# Side-chain substitutions in a nanobody against a CYTH domain-containing protein

The target was a CYTH domain-containing protein from the DPANN group, possibly shown as a single domain of it.

Target sequence: MKEVEIKALLTEERYRYLKTLLPHKFRKVYEDNITTVKFRPHDVRVRYSDRVREVVLKDVDPTKVSRNELTIRLNTVDDCHKMIALLESVGLQQHPSWTTERADFVCEKDCHEYTLSLQHIPNFAYLLEAEIMTDEPHKHIPNLKKILSNLGCEPLDADQFKARINEYIAKYGR

Starting nanobody: QVQLVESGGGLVQAGGSLRLSCAASGSTSSIRRMGWYRQAPGKQRELVAAIYALGVIIYADSVKGRFTLSRDNAKNTVYLQMNSLKPEDTAVYYCNVKAFGHYWGQGTQVTVSS

The two are predicted to dock like this:
């Protein structure tokens, strides 16, 4: 089984509306504010919040449908800062950190469990993602797109997202 | 990393009961969802029940009222109590844990005889 997702880029007004609407329409299942520190040339990330403390190595090509990940749990935020220092000491270079404000909701449609993730990344983007775990990704993409369009959002696959993100940031990424 | 230990499968007559358990260890603070899927021969794997970090529980319509998912937070363990079992519940049952990645158990066979 693989996770398949479709994303939408939001205006701030649409984000604020959905932040009010989604808890009344769907059950909230997760909420967090996660700080991410990303490194180069290898895509290593240190992530931390009240719920999460980890280091992740990600596949180099983010457009792949299936991606390799290696994750190690860290016990404390202090361990996360030590890991950041360690990675720099062995020659990886840090990008500026960012925070993702995130709330997830469950959406049941056609006897399937879909998840919606409403996200705000300050100075970058407002996002809504729809996703499902499935053995048959192609059968669920229409439902993922329909879930987003029914919420007044333009569904974007990975290629469409990549094509739109620079224009979006120039216009809305405040 | 999350490690999963499953137990509780077996053979039971129709109308009987079984209790499955799945214990998670390792990076358990990042777990957003724990649950059970099942796969019958020749069919796709389907959700049976799941519990989310905030305590929301979802059941497949086919098991509602017969199966109960519960969680012991101290042990990072979920239990699936399966009552009033039917032959159509015969499948391999898989524990699934979602964090930033997905983790699957090896599967446990449940066989319900007529």

Nothing here was tested at the bench: the structures and the effects on binding alike are a model's predictions. Residues are numbered sequentially along each chain.

## CDR1 position 29 and CDR2 position 54

The first design carried S29Y in CDR1. The predicted effect of S29Y on binding was positive, and this design became the reference, meaning the best so far, from which the next was made. The binder's S29 had made only slight contact with the target's R51, R53 and R73. Y29 lay against R51, V52 and R53, and its side chain hydrogen-bonded to the backbone of R53 and L74, while its own backbone hydrogen-bonded to R51. The larger, aromatic and still polar side chain probably accounts for the gain.

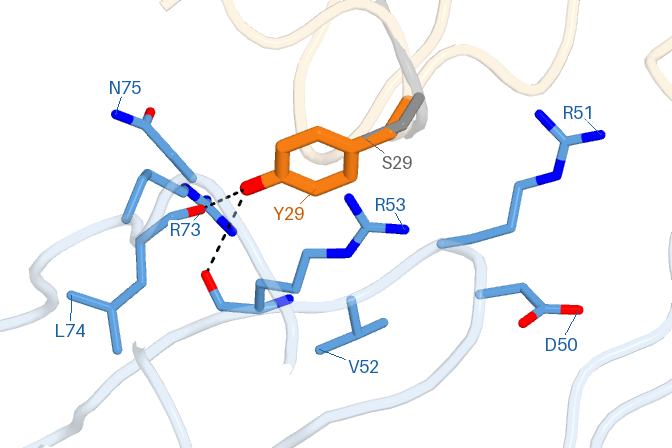
Close-up of S29Y, with the old side chain in gray, the new one in orange and the target's D50, R51, V52, R53, R73, L74 and N75 in blue. Each close-up shows one of several predicted models, with close polar atoms joined by dashes; some don't hold up in repeat predictions, and the text doesn't count them.

The substitution L54I, in CDR2, came next. Set against the reference, it was predicted to underperform by a wide margin, and the reference stood. L54 had rested on the target's K28, V29 and Y30; with I54 the model could not place the complex confidently, so no new contacts can be read. Leucine and isoleucine are equally greasy and equal in size, which suggests that the side chain's shape mattered here.

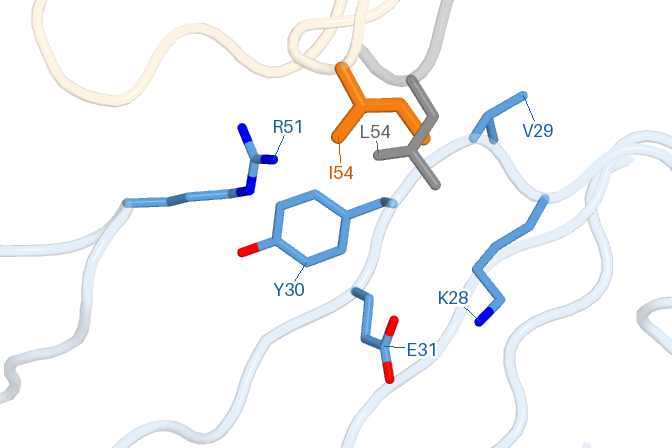
Close-up of L54I, showing the target's K28, V29, Y30, E31 and R51.

The following design returned to CDR1 with Y29E. Against the target, the Y29E variant was predicted to perform worse than the reference, which was kept. E29 formed a salt bridge with the target's R53 and lay against R73, but the contacts of Y29 with R51 and V52 and its hydrogen bonds to the backbone of R53 and L74 were gone. One new charge pair apparently did not repay the loss of the tyrosine's broader contact.

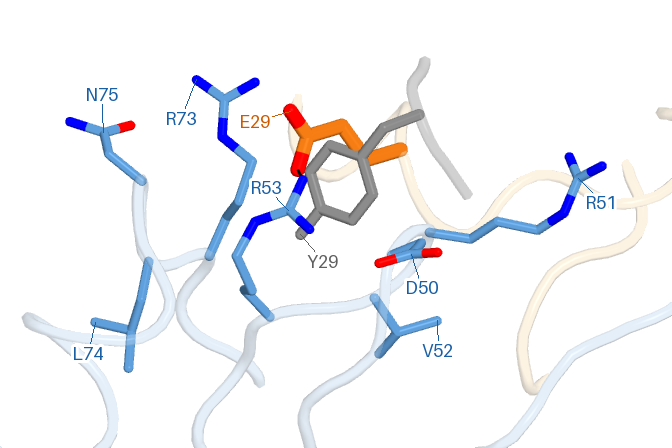
Close-up of Y29E, showing the target's D50, R51, V52, R53, R73, L74 and N75.

## CDR3 position 98 and CDR2 position 52

K98E reversed a charge in CDR3. The variant's engagement with the target was predicted to fade severely, and the reference was unchanged. K98 had formed salt bridges with the target's E3 and E131. No confident arrangement was found for E98, but a negative side chain facing two glutamates would be expected to be repelled.

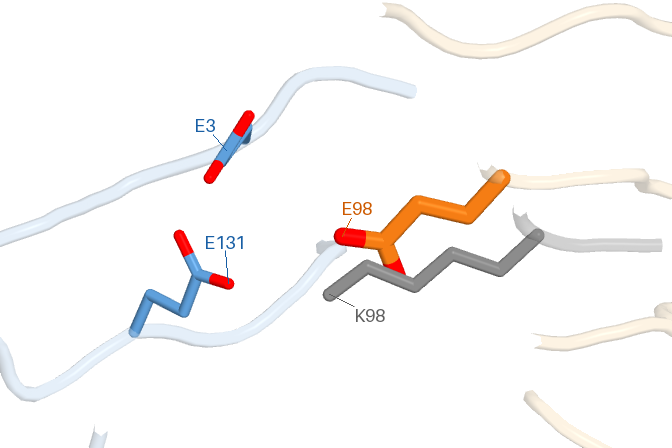
Close-up of K98E, showing the target's E3 and E131.

The next design was the reference carrying Y52V in CDR2, which was predicted to bind the target far less well than the reference itself. Y52 had packed against the target's V29 and E113 and hydrogen-bonded to E113. The V52 complex could not be modelled with confidence. Valine is smaller and has no polar group, so it could not have replaced that hydrogen bond.

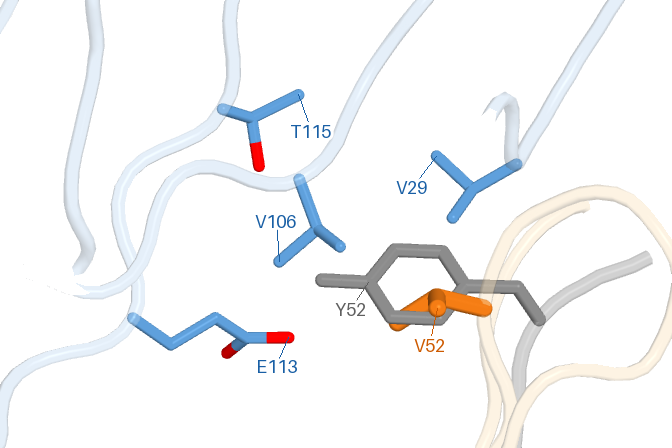
Close-up of Y52V, with the variant laid onto the earlier design's pose and the target's V29, V106, E113 and T115 shown.

Y52G was made at the same position. Its effect on binding was predicted to be strongly negative, and the reference was retained. The same contacts with V29 and E113 were at stake, and again no reliable pose emerged. Glycine has no side chain with which to make them, which is the likely reason for the loss.

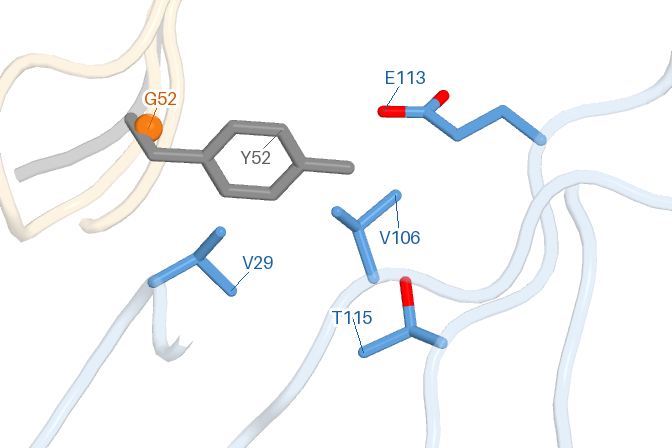
Close-up of Y52G, with the variant laid onto the earlier design's pose and the target's V29, V106, E113 and T115 shown.

## CDR2 positions 56 and 53

The substitution V56L lengthened a hydrophobic side chain in CDR2. Measured against the reference, it was predicted to fall far short, and it was not carried forward. V56 had sat against the target's R27 and V29; L56 gave no trustworthy pose. Since both residues are hydrophobic, the extra size of leucine is the more likely problem.

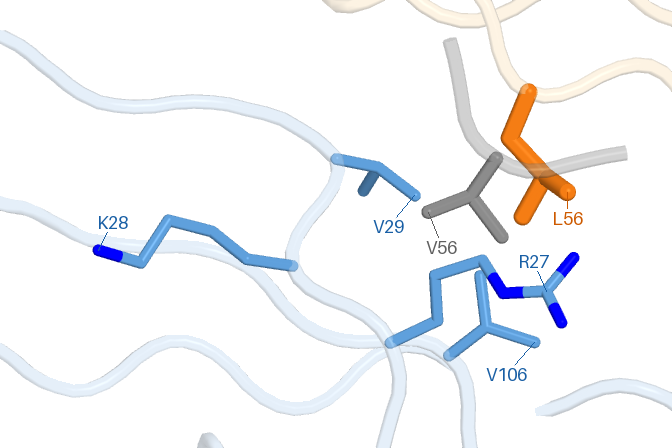
Close-up of V56L, showing the target's R27, K28, V29 and V106.

A53Y placed a large aromatic residue where a small one had been. Against the target, this variant was predicted to perform worse than the reference, which stayed in place. A53 had made only slight contact with the target's V29, Y30 and R51, whereas Y53 packed on Y30 and R51 and hydrogen-bonded to R51. Elsewhere, the binder's Y52 gained packing on V106, and Y29 gained contacts with E54 but lost its hydrogen bond to the backbone of L74. The contacts at position 53 itself do not explain the result; the disturbance of Y29 may have contributed.

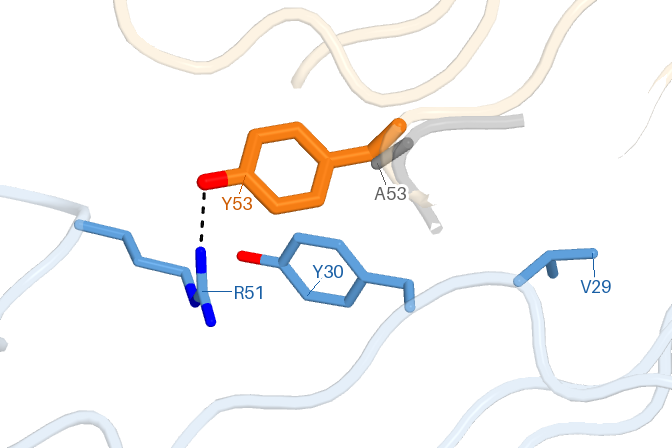
Close-up of A53Y, showing the target's V29, Y30 and R51.

## CDR1 position 33, CDR2 position 52 and CDR1 position 29

R33S removed a positive charge from CDR1. Its engagement with the target was predicted to fade greatly, so the reference did not change. R33 had formed a salt bridge with the target's E113. The S33 complex had no confident pose to inspect, but serine is uncharged and cannot form that salt bridge, which probably explains much of the loss.

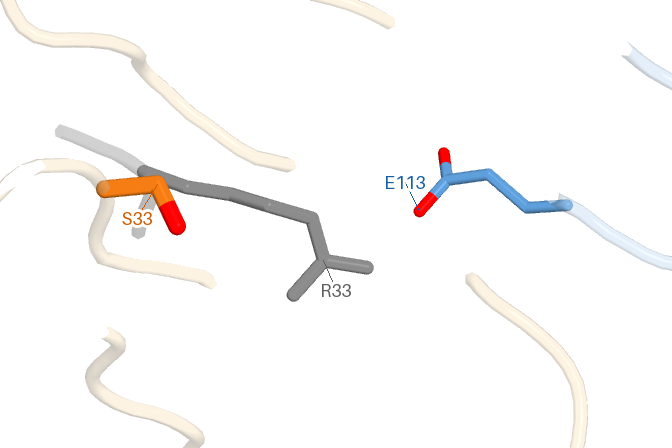
Close-up of R33S, showing the target's E113.

The next design was the reference carrying Y52W, which was predicted to underperform it in binding the target, though less severely than Y52V or Y52G had. W52 packed on the target's V29 and V106, but the packing on E113 and the hydrogen bond to it were both lost. Keeping a large aromatic ring may have preserved part of the interaction, without making up for the contacts with E113.

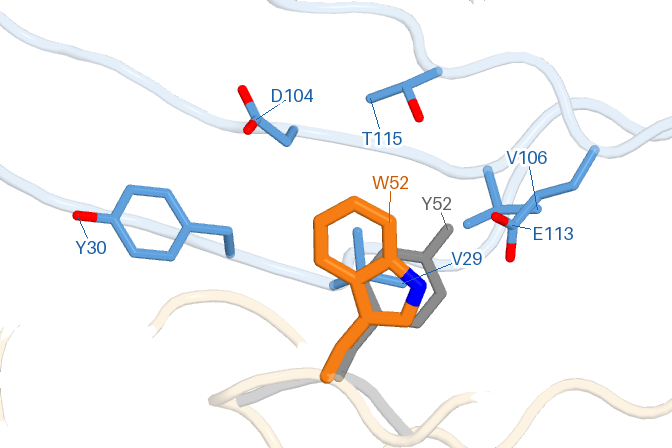
Close-up of Y52W, showing the target's V29, Y30, D104, V106, E113 and T115.

Y29F took only the hydroxyl group from the CDR1 tyrosine. The predicted effect of Y29F on binding was strongly negative, and Y29 was kept. F29 packed on the target's R73 alone; the contacts with R51, V52 and R53 and the hydrogen bonds with R51, R53 and L74 had disappeared. The aromatic ring by itself was evidently not enough in the model, which suggests that the hydroxyl was important.

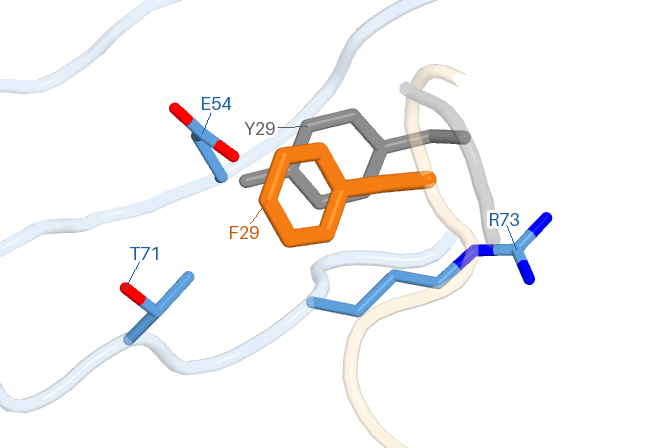
Close-up of Y29F, with the old binder laid onto the new pose and the target's E54, T71 and R73 shown.

## CDR3 position 100, with CDR2 positions 52 and 56

The substitution F100G stripped a large side chain from CDR3. Set against the reference, it was predicted to outperform it, and the design carrying both Y29 and G100 became the new reference. F100 had packed on the target's V52 and R73, while G100 made only slight contact with R73. The binder's Q1 now packed on R73 instead. That single gain does not fully account for the improvement, although relief from the bulk of phenylalanine is a possible cause.

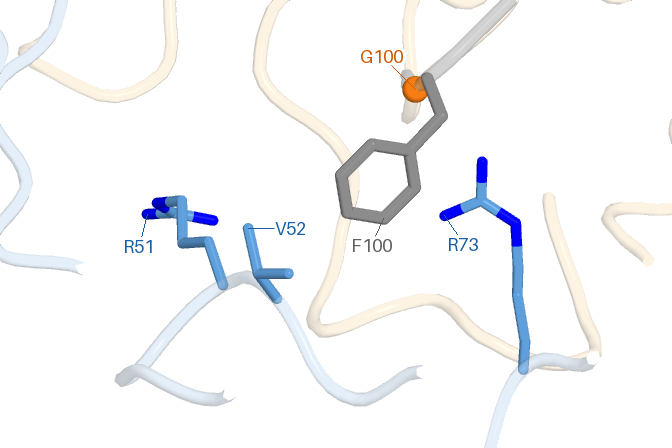
Close-up of F100G, showing the target's R51, V52 and R73.

Y52N was then made in this new reference. Against the target, the variant was predicted to perform far worse, and Y52 remained. The contacts of Y52 with V29 and E113 were once more those at risk, and N52 yielded no confident pose. Asparagine is polar but much smaller than tyrosine and not aromatic, so polarity alone was probably insufficient.

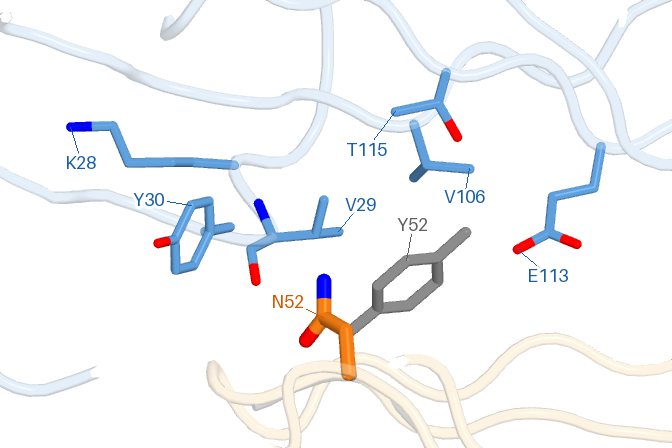
Close-up of Y52N, with the variant laid onto the earlier design's pose and the target's K28, V29, Y30, V106, E113 and T115 shown.

V56R put a long, positively charged side chain in CDR2. Its engagement with the target was predicted to fade sharply, leaving the reference as it was. V56 had packed on the target's R27 and V29, and the model could not settle R56 there with confidence. Arginine is larger than valine, as leucine was, and it also brings a positive charge towards the positively charged R27; either could have been harmful.

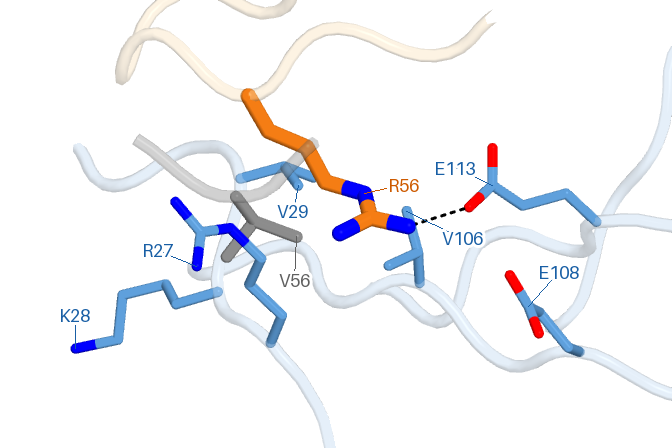
Close-up of V56R, showing the target's R27, K28, V29, V106, E108 and E113.

The next design was the reference carrying G100L, which was predicted to bind the target less well than the reference, so G100 was kept. L100 packed on the target's R73, where G100 had made only slight contact, but the binder's Q1 lost its own packing on that residue. A bulky hydrophobic side chain again appeared to be a poor exchange at this position.

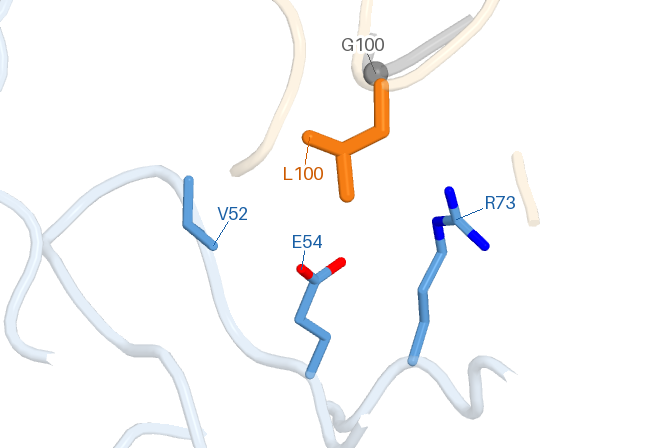
Close-up of G100L, showing the target's V52, E54 and R73.

## CDR1 position 29 and CDR3 positions 98 and 102

Y29S restored the starting residue in CDR1, now alongside G100. Its predicted effect on binding was negative, and the reference held. S29 touched the target's R51 and R53 only lightly, losing the tyrosine's packing and hydrogen bonds. Other binder contacts went too: Q1 with R73, the I31 backbone hydrogen bond to R51, and the H102 hydrogen bond to E3. The backbone of L54 gained a hydrogen bond to that of V29. Serine is polar but small, and probably could not replace the tyrosine.

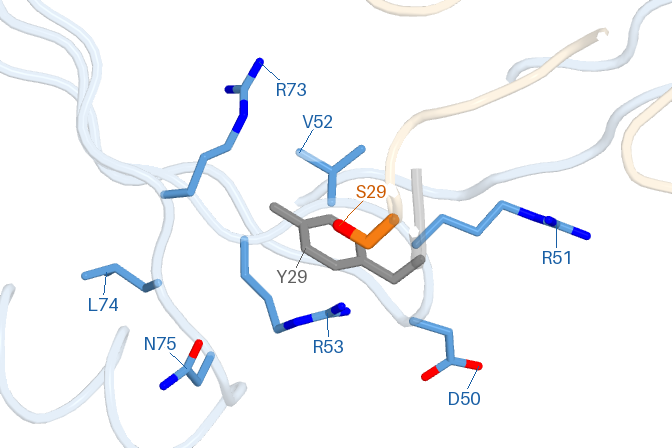
Close-up of Y29S, showing the target's D50, R51, V52, R53, R73, L74 and N75.

The substitution K98N neutralized the CDR3 lysine. Set against the reference, it was predicted to roughly match it, and it was not adopted. The salt bridges with the target's E3 and E131 gave way to slight contact with E3, while the binder's S30 gained a hydrogen bond to R73, which may have offset part of the loss. Unlike glutamate, asparagine brings no negative charge to these two acidic residues.

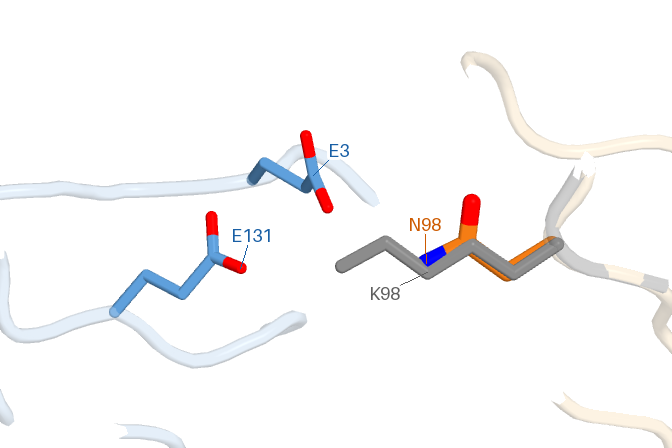
Close-up of K98N, showing the target's E3 and E131.

H102Y exchanged one aromatic residue of CDR3 for another. Against the target, this variant was predicted to perform about on par with the reference, and H102 stayed. H102 had packed on the target's E3 and M133 and hydrogen-bonded to E3; Y102 kept the packing but not the hydrogen bond. The retained packing probably explains why so little changed.

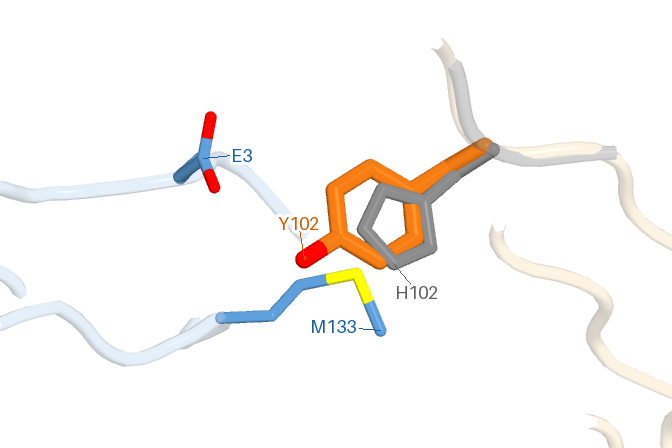
Close-up of H102Y, showing the target's E3 and M133.

## The resulting design

The best design was therefore the starting nanobody with S29Y and F100G. It was predicted to bind far better than the start, and its interface was modelled with confidence.

Final nanobody: QVQLVESGGGLVQAGGSLRLSCAASGSTYSIRRMGWYRQAPGKQRELVAAIYALGVIIYADSVKGRFTLSRDNAKNTVYLQMNSLKPEDTAVYYCNVKAGGHYWGQGTQVTVSS

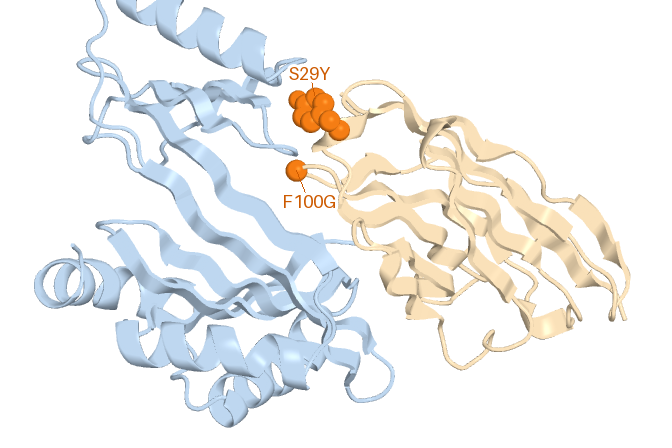
The whole final complex, with the target in pale blue, the binder in pale orange and the side chains that differ from the start as orange spheres.

## What this target favors in a binder

The predictions favor a tyrosine at binder position 29, beside the target's R51, R53 and L74. Phenylalanine, serine and glutamate each fell short there, so both the ring and the hydroxyl seem to be needed. Tyrosine is likewise favored at position 52, against V29 and E113: tryptophan was the least harmful replacement, while valine, glycine and asparagine were all far worse.

R33 is best kept as a positive partner for E113, although only serine was tried in its place. Along the target's R27 to Y30, the predictions favor L54 and a compact, hydrophobic V56, and they advise against a bulky tyrosine at position 53.

In CDR3, a negative charge at position 98 should be avoided near E3 and E131. Lysine suits the site, but its salt bridges may not be essential, since asparagine did about as well. Glycine is preferred to phenylalanine or leucine at position 100, for reasons the contacts only partly show. Position 102 appears to accept histidine or tyrosine against E3 and M133. The framework contacts with M1, such as those of Y37, R45 and W104, were never varied, so their importance remains open.